Biochemist: The site on this antibiotic biosynthesis monooxygenase from Actinomycetes mixes greasy side chains with charges of both signs. How does a nanobody cover the first while accommodating the second?

The target is: MIARVAVWEPMPDDDRQWVIDAAKAVPGVLGSYHLVDPATGNGLSIAFFEDDTDLAEVRAAIARRADEIGWHTTPRPAPKSETIYRVIRSG

The starting nanobody is: EVQLVESGGGLVQPGGSLTLSCAASGFTISGYDMAWYRQAPGKKRELVAFITPNGSAVYMDSVKGRFTISRDNAKNSVYLQMNSLRAEDTAVYYCAAIDDHPFSMSWGQGTLVTVSS

In silico complex, binder last:
Amino acid sequence: MIARVAVWEPMPDDDRQWVIDAAKAVPGVLGSYHLVDPATGNGLSIAFFEDDTDLAEVRAAIARRADEIGWHTTPRPAPKSETIYRVIRSG
Amino acid sequence: EVQLVESGGGLVQPGGSLTLSCAASGFTISGYDMAWYRQAPGKKRELVAFITPNGSAVYMDSVKGRFTISRDNAKNSVYLQMNSLRAEDTAVYYCAAIDDHPFSMSWGQGTLVTVSS
């Protein structure tokens, strides 16, 4: 099992549940979470995947859904950090 | 100002080939997913090809083996090589830049591809 963790600057509040829903529809996506630090407004994204998940297909699935719902914004800077972890313990 | 400018569209016969180009300005594509979408008259727009920063590509089923997406980060550009063109490939083709967390997306103006005998 692997995890993708991304840290973001504060973003305008808008509904991005569709991103999570689109990602979870792809085989191998185990969970996807968007978090906010209430003290700073900084965002954190965490997603968990089976080891053999096609991550490019996950990203493409989100892009397909974005077009279906008419979601169009200007590009934003990359996240402050983005790291892939191997999960070594869980409950 | 963030811009994506598509070029290379035109009229081509069935079985022919065409290369689309997308030049980006106002940002650097190297960290972004890039994609080509198309919209035929009276149809919903659809994702044609998608490429990650590290070069992993995804295609819609009807274009697999015929179309190739590529990126040249040094030229800040993305390409779509279209081979074995069919009448059903007739559409306006759009380049898109995609940031996947949090999701954001930007579009070009489109370039028309017409496949006709």
């Amino acid at each position: 099992m692997i995890a993708r963790v991304a840290v973001w600057e504060p973003m305008p509040d808008d509904d991005r549940q569709w991103v999570i829903d689109a990602a979870k529809a792809v085989p191998g996506v185990l969970g996807s979470y968007h978090l906010v630090d209430p003290a700073t407004g900084n965002g954190l994204s965490i997603a968990f995947f089976e080891d053999d998940t096609d991550l490019a297909e996950v990203r493409a699935a989100i892009a397909r859904r974005a077009d279906e719902i008419g979601w169009h914004t200007t590009p934003r800077p990359a996240p402050k950090s983005e790291t892939i972890y191997r999960v070594i313990r869980s409950g | 100002e963030v811009q994506l400018v598509e070029s290379g569209g035109g009229l081509v016969q069935p079985g022919g080939s065409l290369t689309l180009s997308c030049a980006a300005s106002g940002f650097t594509i190297s960290g972004y997913d890039m994609a080509w979408y198309r919209q035929a008259p009276g149809k919903k727009r659809e994702l044609v090809a998608f490429i990650t920063p590290n070069g992993s590509a995804v295609y819609m089923d009807s274009v697999k083996g015929r179309f190739t997406i590529s990126r040249d980060n040094a030229k800040n550009s993305v390409y779509l090589q279209m081979n074995s063109l069919r009448a059903e490939d007739t559409a306006v083709y759009y380049c898109a830049a995609i940031d996947d967390h949090p999701f954001s997306m930007s579009w070009g103006q489109g370039t028309l591809v017409t496949v006709s005998s």

Structural biologist: We can compare swaps in the binder, each made on the running best. All structures and outcomes here come from comparing computed models, not from measurement. Numbering is sequential along each chain, with no antibody scheme.

Biochemist: Before I put F103Y on the order sheet, is it predicted to hurt binding?

Structural biologist: No, it looks essentially neutral. In CDR3, phenylalanine lies against target W18, V19, I62, A63, A66 and W71. Tyrosine keeps most of that, losing W71 but hydrogen bonding to the backbone of A63. The changes may cancel, and F103 stays.

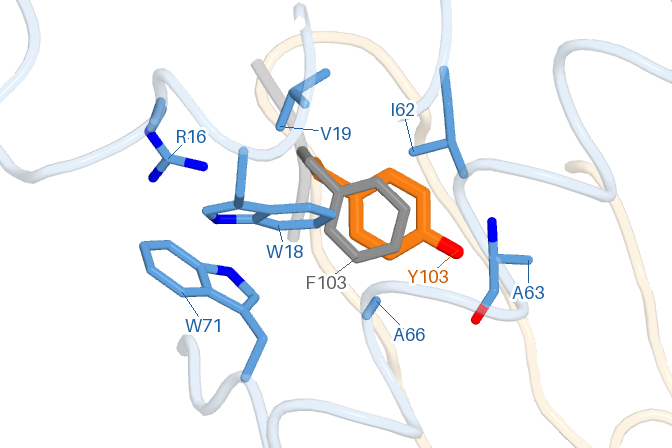
F103Y, with the old side chain gray, the new one orange, and target R16, W18, V19, I62, A63, A66 and W71 blue. Here and below, any dashes link polar atoms that lie close in one sampled model; the description keeps to bonds found in a majority of the models.

Biochemist: Does D33R show enhanced predicted affinity over the running best?

Structural biologist: No, greatly diminished. D33 in CDR1 forms a salt bridge with target R59, and the arginine variant has no reliable pose. Replacing an attraction with two facing positive charges is the likely cause.

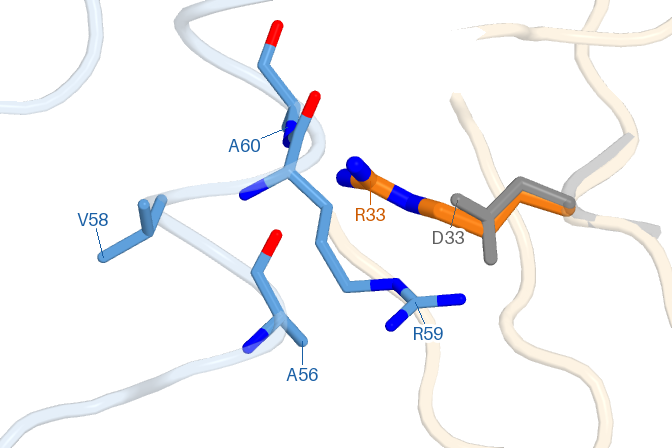
D33R laid onto the earlier pose, beside target A56, V58, R59 and A60.

Biochemist: Following F50I, how does the binder compare?

Structural biologist: It is predicted to bind far worse. The CDR2 ring covers R59, A60 and A63 on a target helix, and with isoleucine the placement becomes uncertain. A smaller, branched side chain probably cannot replace that flat face.

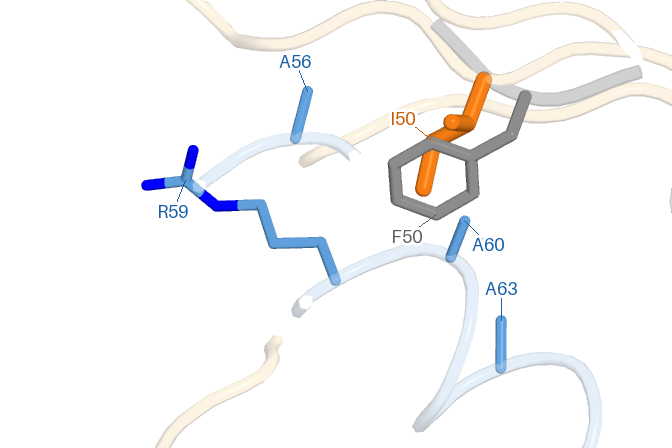
F50I with target A56, R59, A60 and A63.

Biochemist: Could you say whether P102S is favourable for binding?

Structural biologist: Yes, it is predicted to be favourable, and it becomes the running best. Proline in CDR3 touches target W8, M11 and R16. With serine the pose shifts: its backbone hydrogen bonds to target W71, and it rests against P75 and R76.

Binder H101 also gains target A78, binder M105 reaches target D67, and binder S104 bonds to the backbone of target T73, while binder V2, Y32 and R45 each give up a contact. Removing the proline ring plausibly lets the loop settle differently.

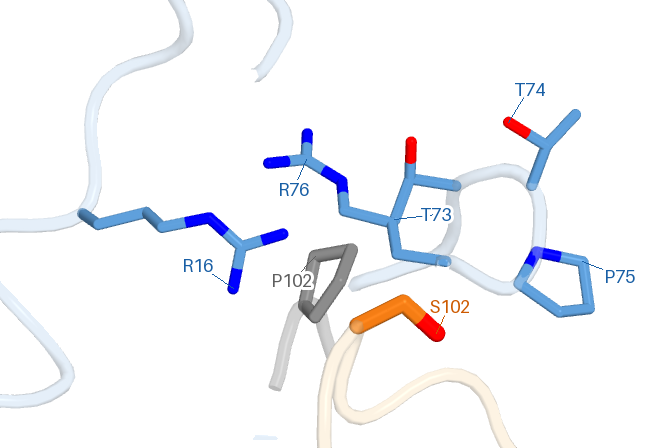
P102S with the old binder laid onto the new pose, near target R16, T73, T74, P75 and R76.

Biochemist: How would you categorise the expected effect of H101M?

Structural biologist: Strongly affinity-reducing in the prediction. Histidine sits against target W8, A78 and P79, while methionine keeps only W8. The pose moves, and binder S102 and S104 lose their hydrogen bonds. Binder D100 gains a salt bridge to target R4 but approaches the target's negative E82. The histidine ring seems to position the whole loop.

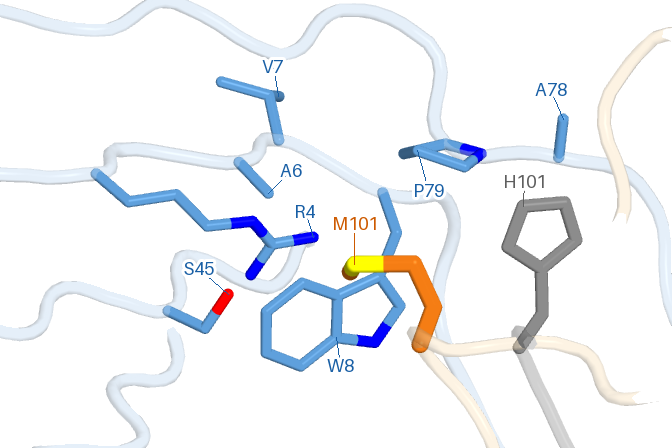
H101M among target R4, W8, S45, A78 and P79.

Biochemist: Does S102Q strengthen or weaken the modelled complex?

Structural biologist: It weakens it sharply. Glutamine still touches target R76 but loses P75 and the backbone bond to W71, and binder S104 lets go of target T73. The longer side chain may not fit this loop arrangement.

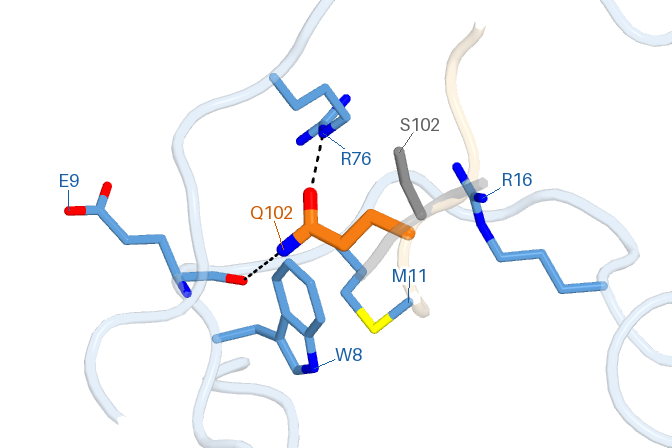
S102Q with the old binder laid onto the new pose, near target W8, E9, M11, R16 and R76.

Biochemist: Before I order V58L, should I expect it to hurt binding?

Structural biologist: Yes, predicted binding suffers badly. This CDR2 valine fits against target A56, E57 and A60, and the leucine variant cannot be placed with confidence. Both are hydrophobic, so I suspect length and shape matter here.

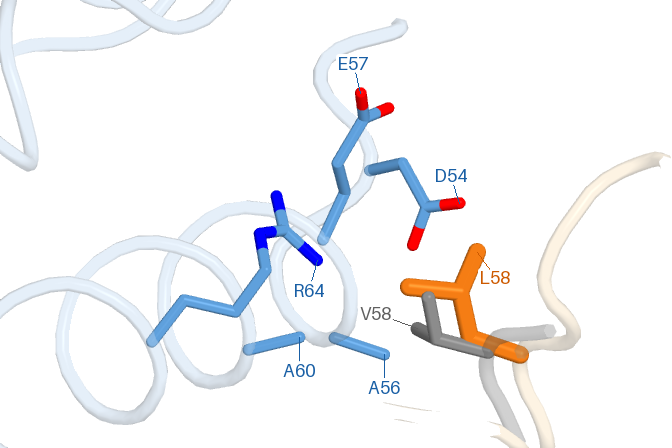
V58L beside target D54, A56, E57, A60 and R64.

Biochemist: Is computed affinity enhanced in the S56M variant?

Structural biologist: No, it is much diminished. Binder S56 in CDR2 only grazes target A56, yet methionine leaves no dependable pose. Crowding is possible, but so faint a contact does not explain the loss.

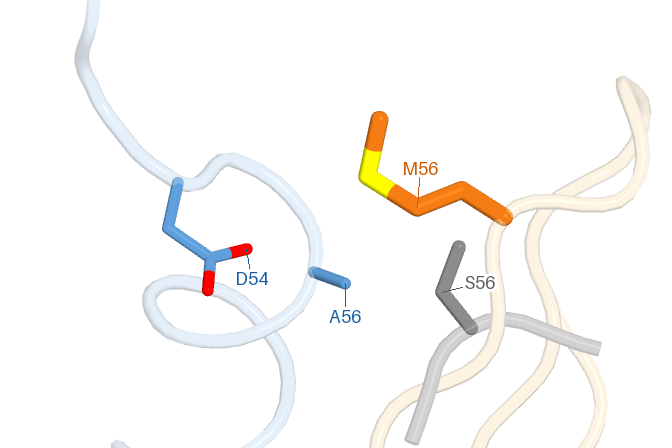
S56M near target D54 and A56.

Biochemist: After H101D, how does binding compare with the running best?

Structural biologist: It is predicted to be far worse. Aspartate makes a salt bridge with target R4 and hydrogen bonds to W8 and S45, and binder V2 and Y32 regain contacts. But like methionine, it abandons target A78 and P79, while binder S102 loses target P75 and binder S104 loses target T73. The new polar contacts apparently cannot repay that disruption.

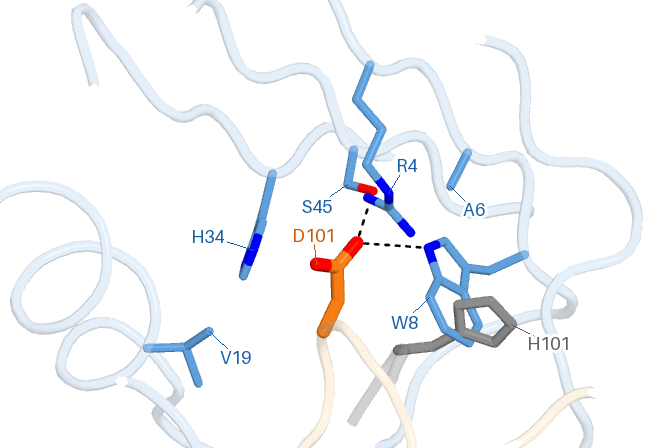
H101D with the old binder laid onto the new pose, near target R4, W8, H34 and S45.

Biochemist: Would S102I be a favourable change?

Structural biologist: No, it is modelled as very unfavourable. Isoleucine, like glutamine, retains only target R76. Binder H101 also loses target A78, and binder F103 loses target V19. Since a polar and a greasy replacement both fare badly, size is the likelier problem.

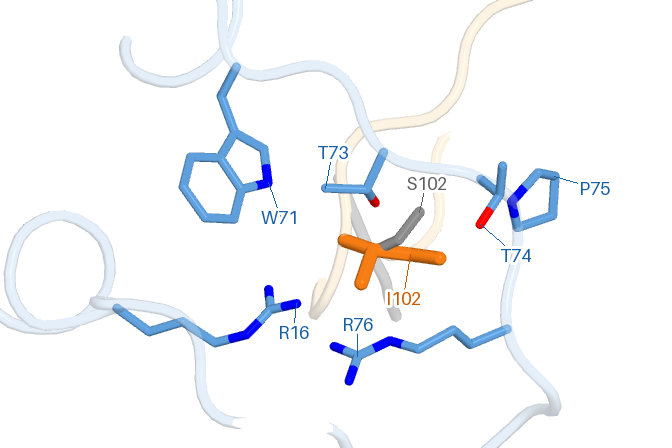
S102I with target R16, W71, T73, P75 and R76.

Biochemist: With S102 in place, does F103Y strengthen or weaken the complex?

Structural biologist: It strengthens the predicted complex and is carried forward. Either ring nestles against target W18, V19 and I62, and the one gain is between binder L47 and target A60, so local contacts don't explain the benefit. This swap is neutral in the first round, which suggests its value depends on the loop arrangement that comes with P102S.

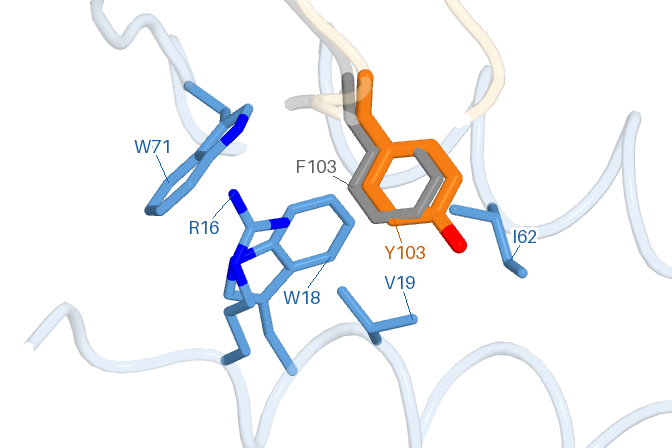
F103Y beside target R16, W18, V19, I62 and W71.

Biochemist: If N54D goes on the order sheet, does it hurt binding?

Structural biologist: No, the prediction is essentially neutral. Neither asparagine nor aspartate at this CDR2 position keeps a steady contact with the target, so the added charge probably has little to act on. The running best keeps N54.

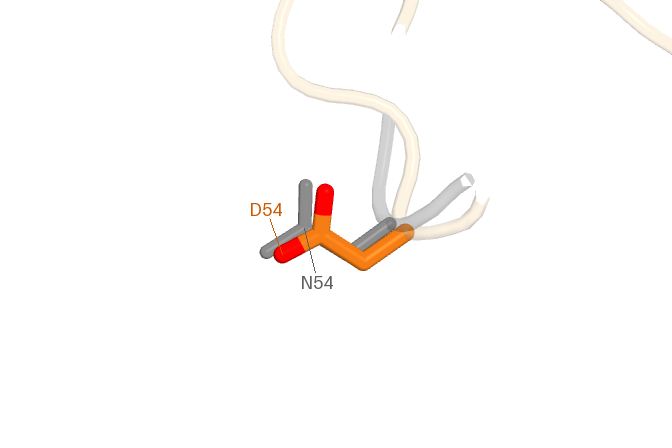
N54D, with no target residue close enough to draw.

Biochemist: Does M105H improve on the running best's predicted affinity?

Structural biologist: No, it falls steeply. The CDR3 methionine lies along target D67, and histidine leaves the pose unresolved. A flexible chain may fit there where a rigid, polar ring cannot.

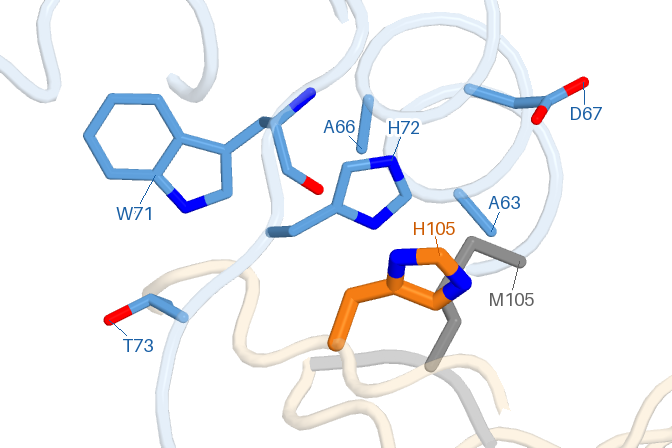
M105H with target A63, A66, D67, W71, H72 and T73.

Biochemist: Following S104T, where does the binder stand?

Structural biologist: It is expected to bind comparably, so S104 stays. Serine hydrogen bonds to the backbone of target T73, whereas threonine only brushes W71 and T73, and binder L47 slips off target A60. That hydrogen bond seems dispensable, so its loss alone is unlikely to explain the earlier drops.

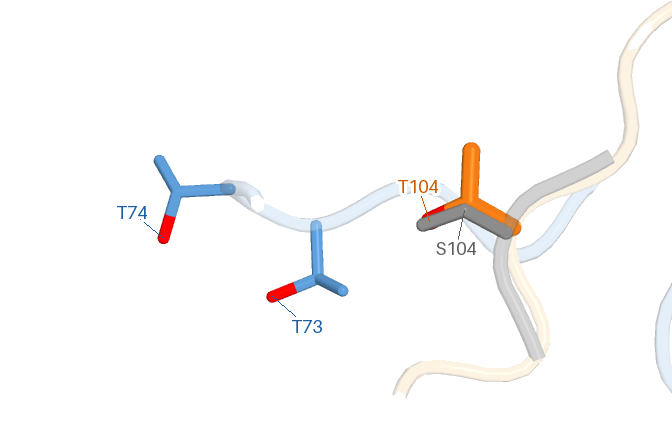
S104T beside target T73 and T74.

Biochemist: Is V58Y favourable for binding the target?

Structural biologist: No, it is predicted to be highly unfavourable. Valine's fit against target A56, E57 and A60 gives way to an uncertain pose. Together with leucine, tyrosine suggests there is little spare room against this helix.

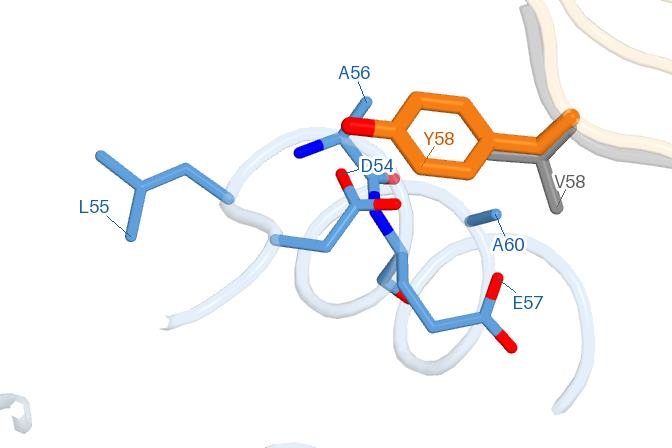
V58Y laid onto the earlier pose, near target D54, L55, A56, E57 and A60.

Biochemist: Categorise F50D: is it expected to enhance affinity, reduce it or leave it alone?

Structural biologist: To reduce it greatly. No trustworthy pose remains once the ring over target R59, A60 and A63 is gone. An acid near arginine might sound attractive, but this and isoleucine both point to a need for broad nonpolar coverage.

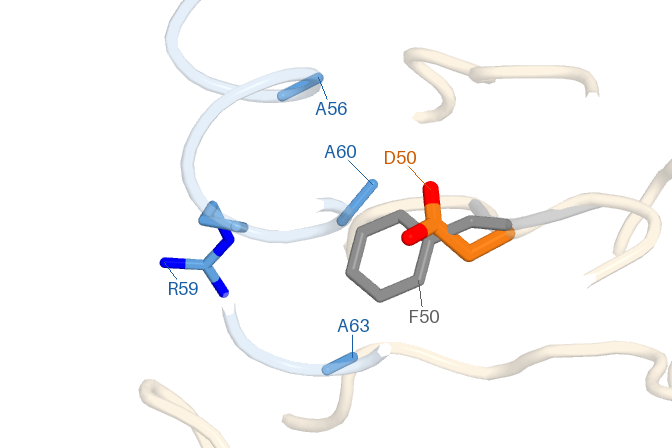
F50D laid onto the earlier pose, with target A56, R59, A60 and A63.

Biochemist: Does D100S strengthen or weaken the complex?

Structural biologist: It strengthens it in the prediction and joins the running best. The CDR3 aspartate forms a salt bridge with target R59 but also sits near target E82. Serine hardly reaches R59, and binder S102 loses its contact with target R76. Relief from repulsion by E82 probably outweighs the lost bridge, especially as binder D33 still pairs with R59.

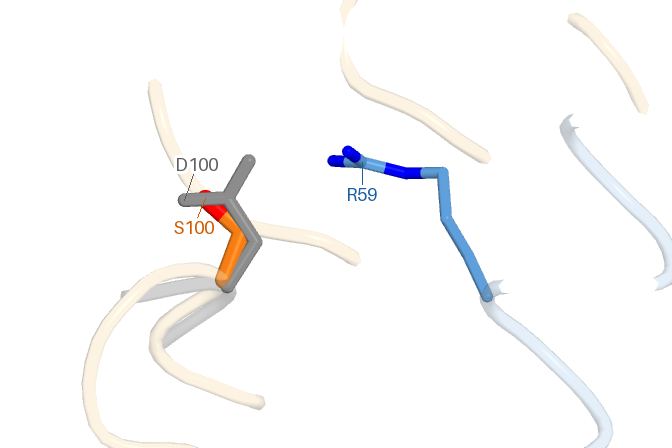
D100S beside target R59.

Biochemist: Before I add Y103F to the order, does it hurt binding?

Structural biologist: Yes, predicted binding suffers, so tyrosine stays. Both rings contact target W18, V19 and I62, and binder S102 even regains target R76. The contacts don't account for the result, but it agrees with the earlier preference for tyrosine alongside S102.

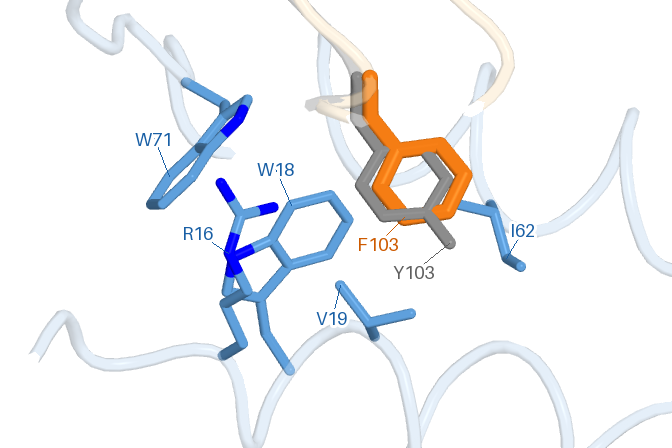
Y103F with target R16, W18, V19, I62 and W71.

Biochemist: Which design ranks highest overall?

Structural biologist: The one carrying P102S, F103Y and D100S. It is predicted to bind far better than the start, with a confidently modelled interface.

Its sequence is: EVQLVESGGGLVQPGGSLTLSCAASGFTISGYDMAWYRQAPGKKRELVAFITPNGSAVYMDSVKGRFTISRDNAKNSVYLQMNSLRAEDTAVYYCAAIDSHSYSMSWGQGTLVTVSS

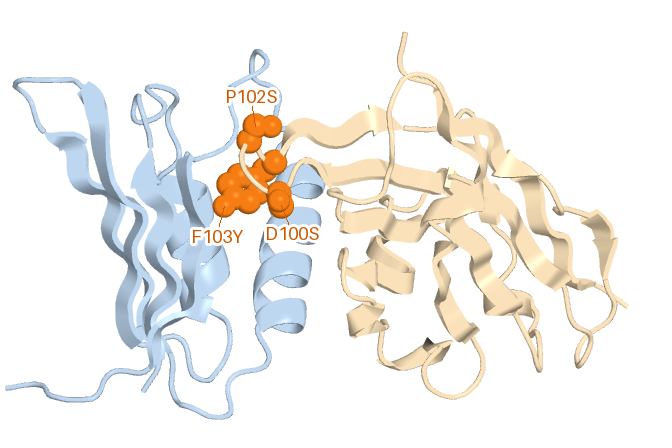
The whole final complex, with the target pale blue, the binder pale orange and side chains that differ from the start as orange spheres.

Biochemist: So what does this target want from a binder?

Structural biologist: Along the target helix, the predictions favour an acid at binder position 33 facing R59, a flat aromatic ring at 50 and a compact valine at 58. The binder's framework contributes too, though no round tests it: Y37, R45 and W107 gather around target D67, and binder L47 lies against target A60 and R64.

In CDR3, they favour a small neutral residue at 100, histidine at 101 against target W8 and P79, and serine at 102, whose backbone bonds to target W71. With that serine present, tyrosine is preferred at 103 against the target's hydrophobic W18, V19 and I62. Methionine suits 105, while binder positions 54 and 104 tolerate the conservative swaps tried.

The predictions argue against a positive charge at binder position 33, larger side chains at 56, 58 or 102, losing the ring at 50 or 101, and histidine at 105. They also discourage a salt bridge that comes at the price of nearby repulsion or lost packing.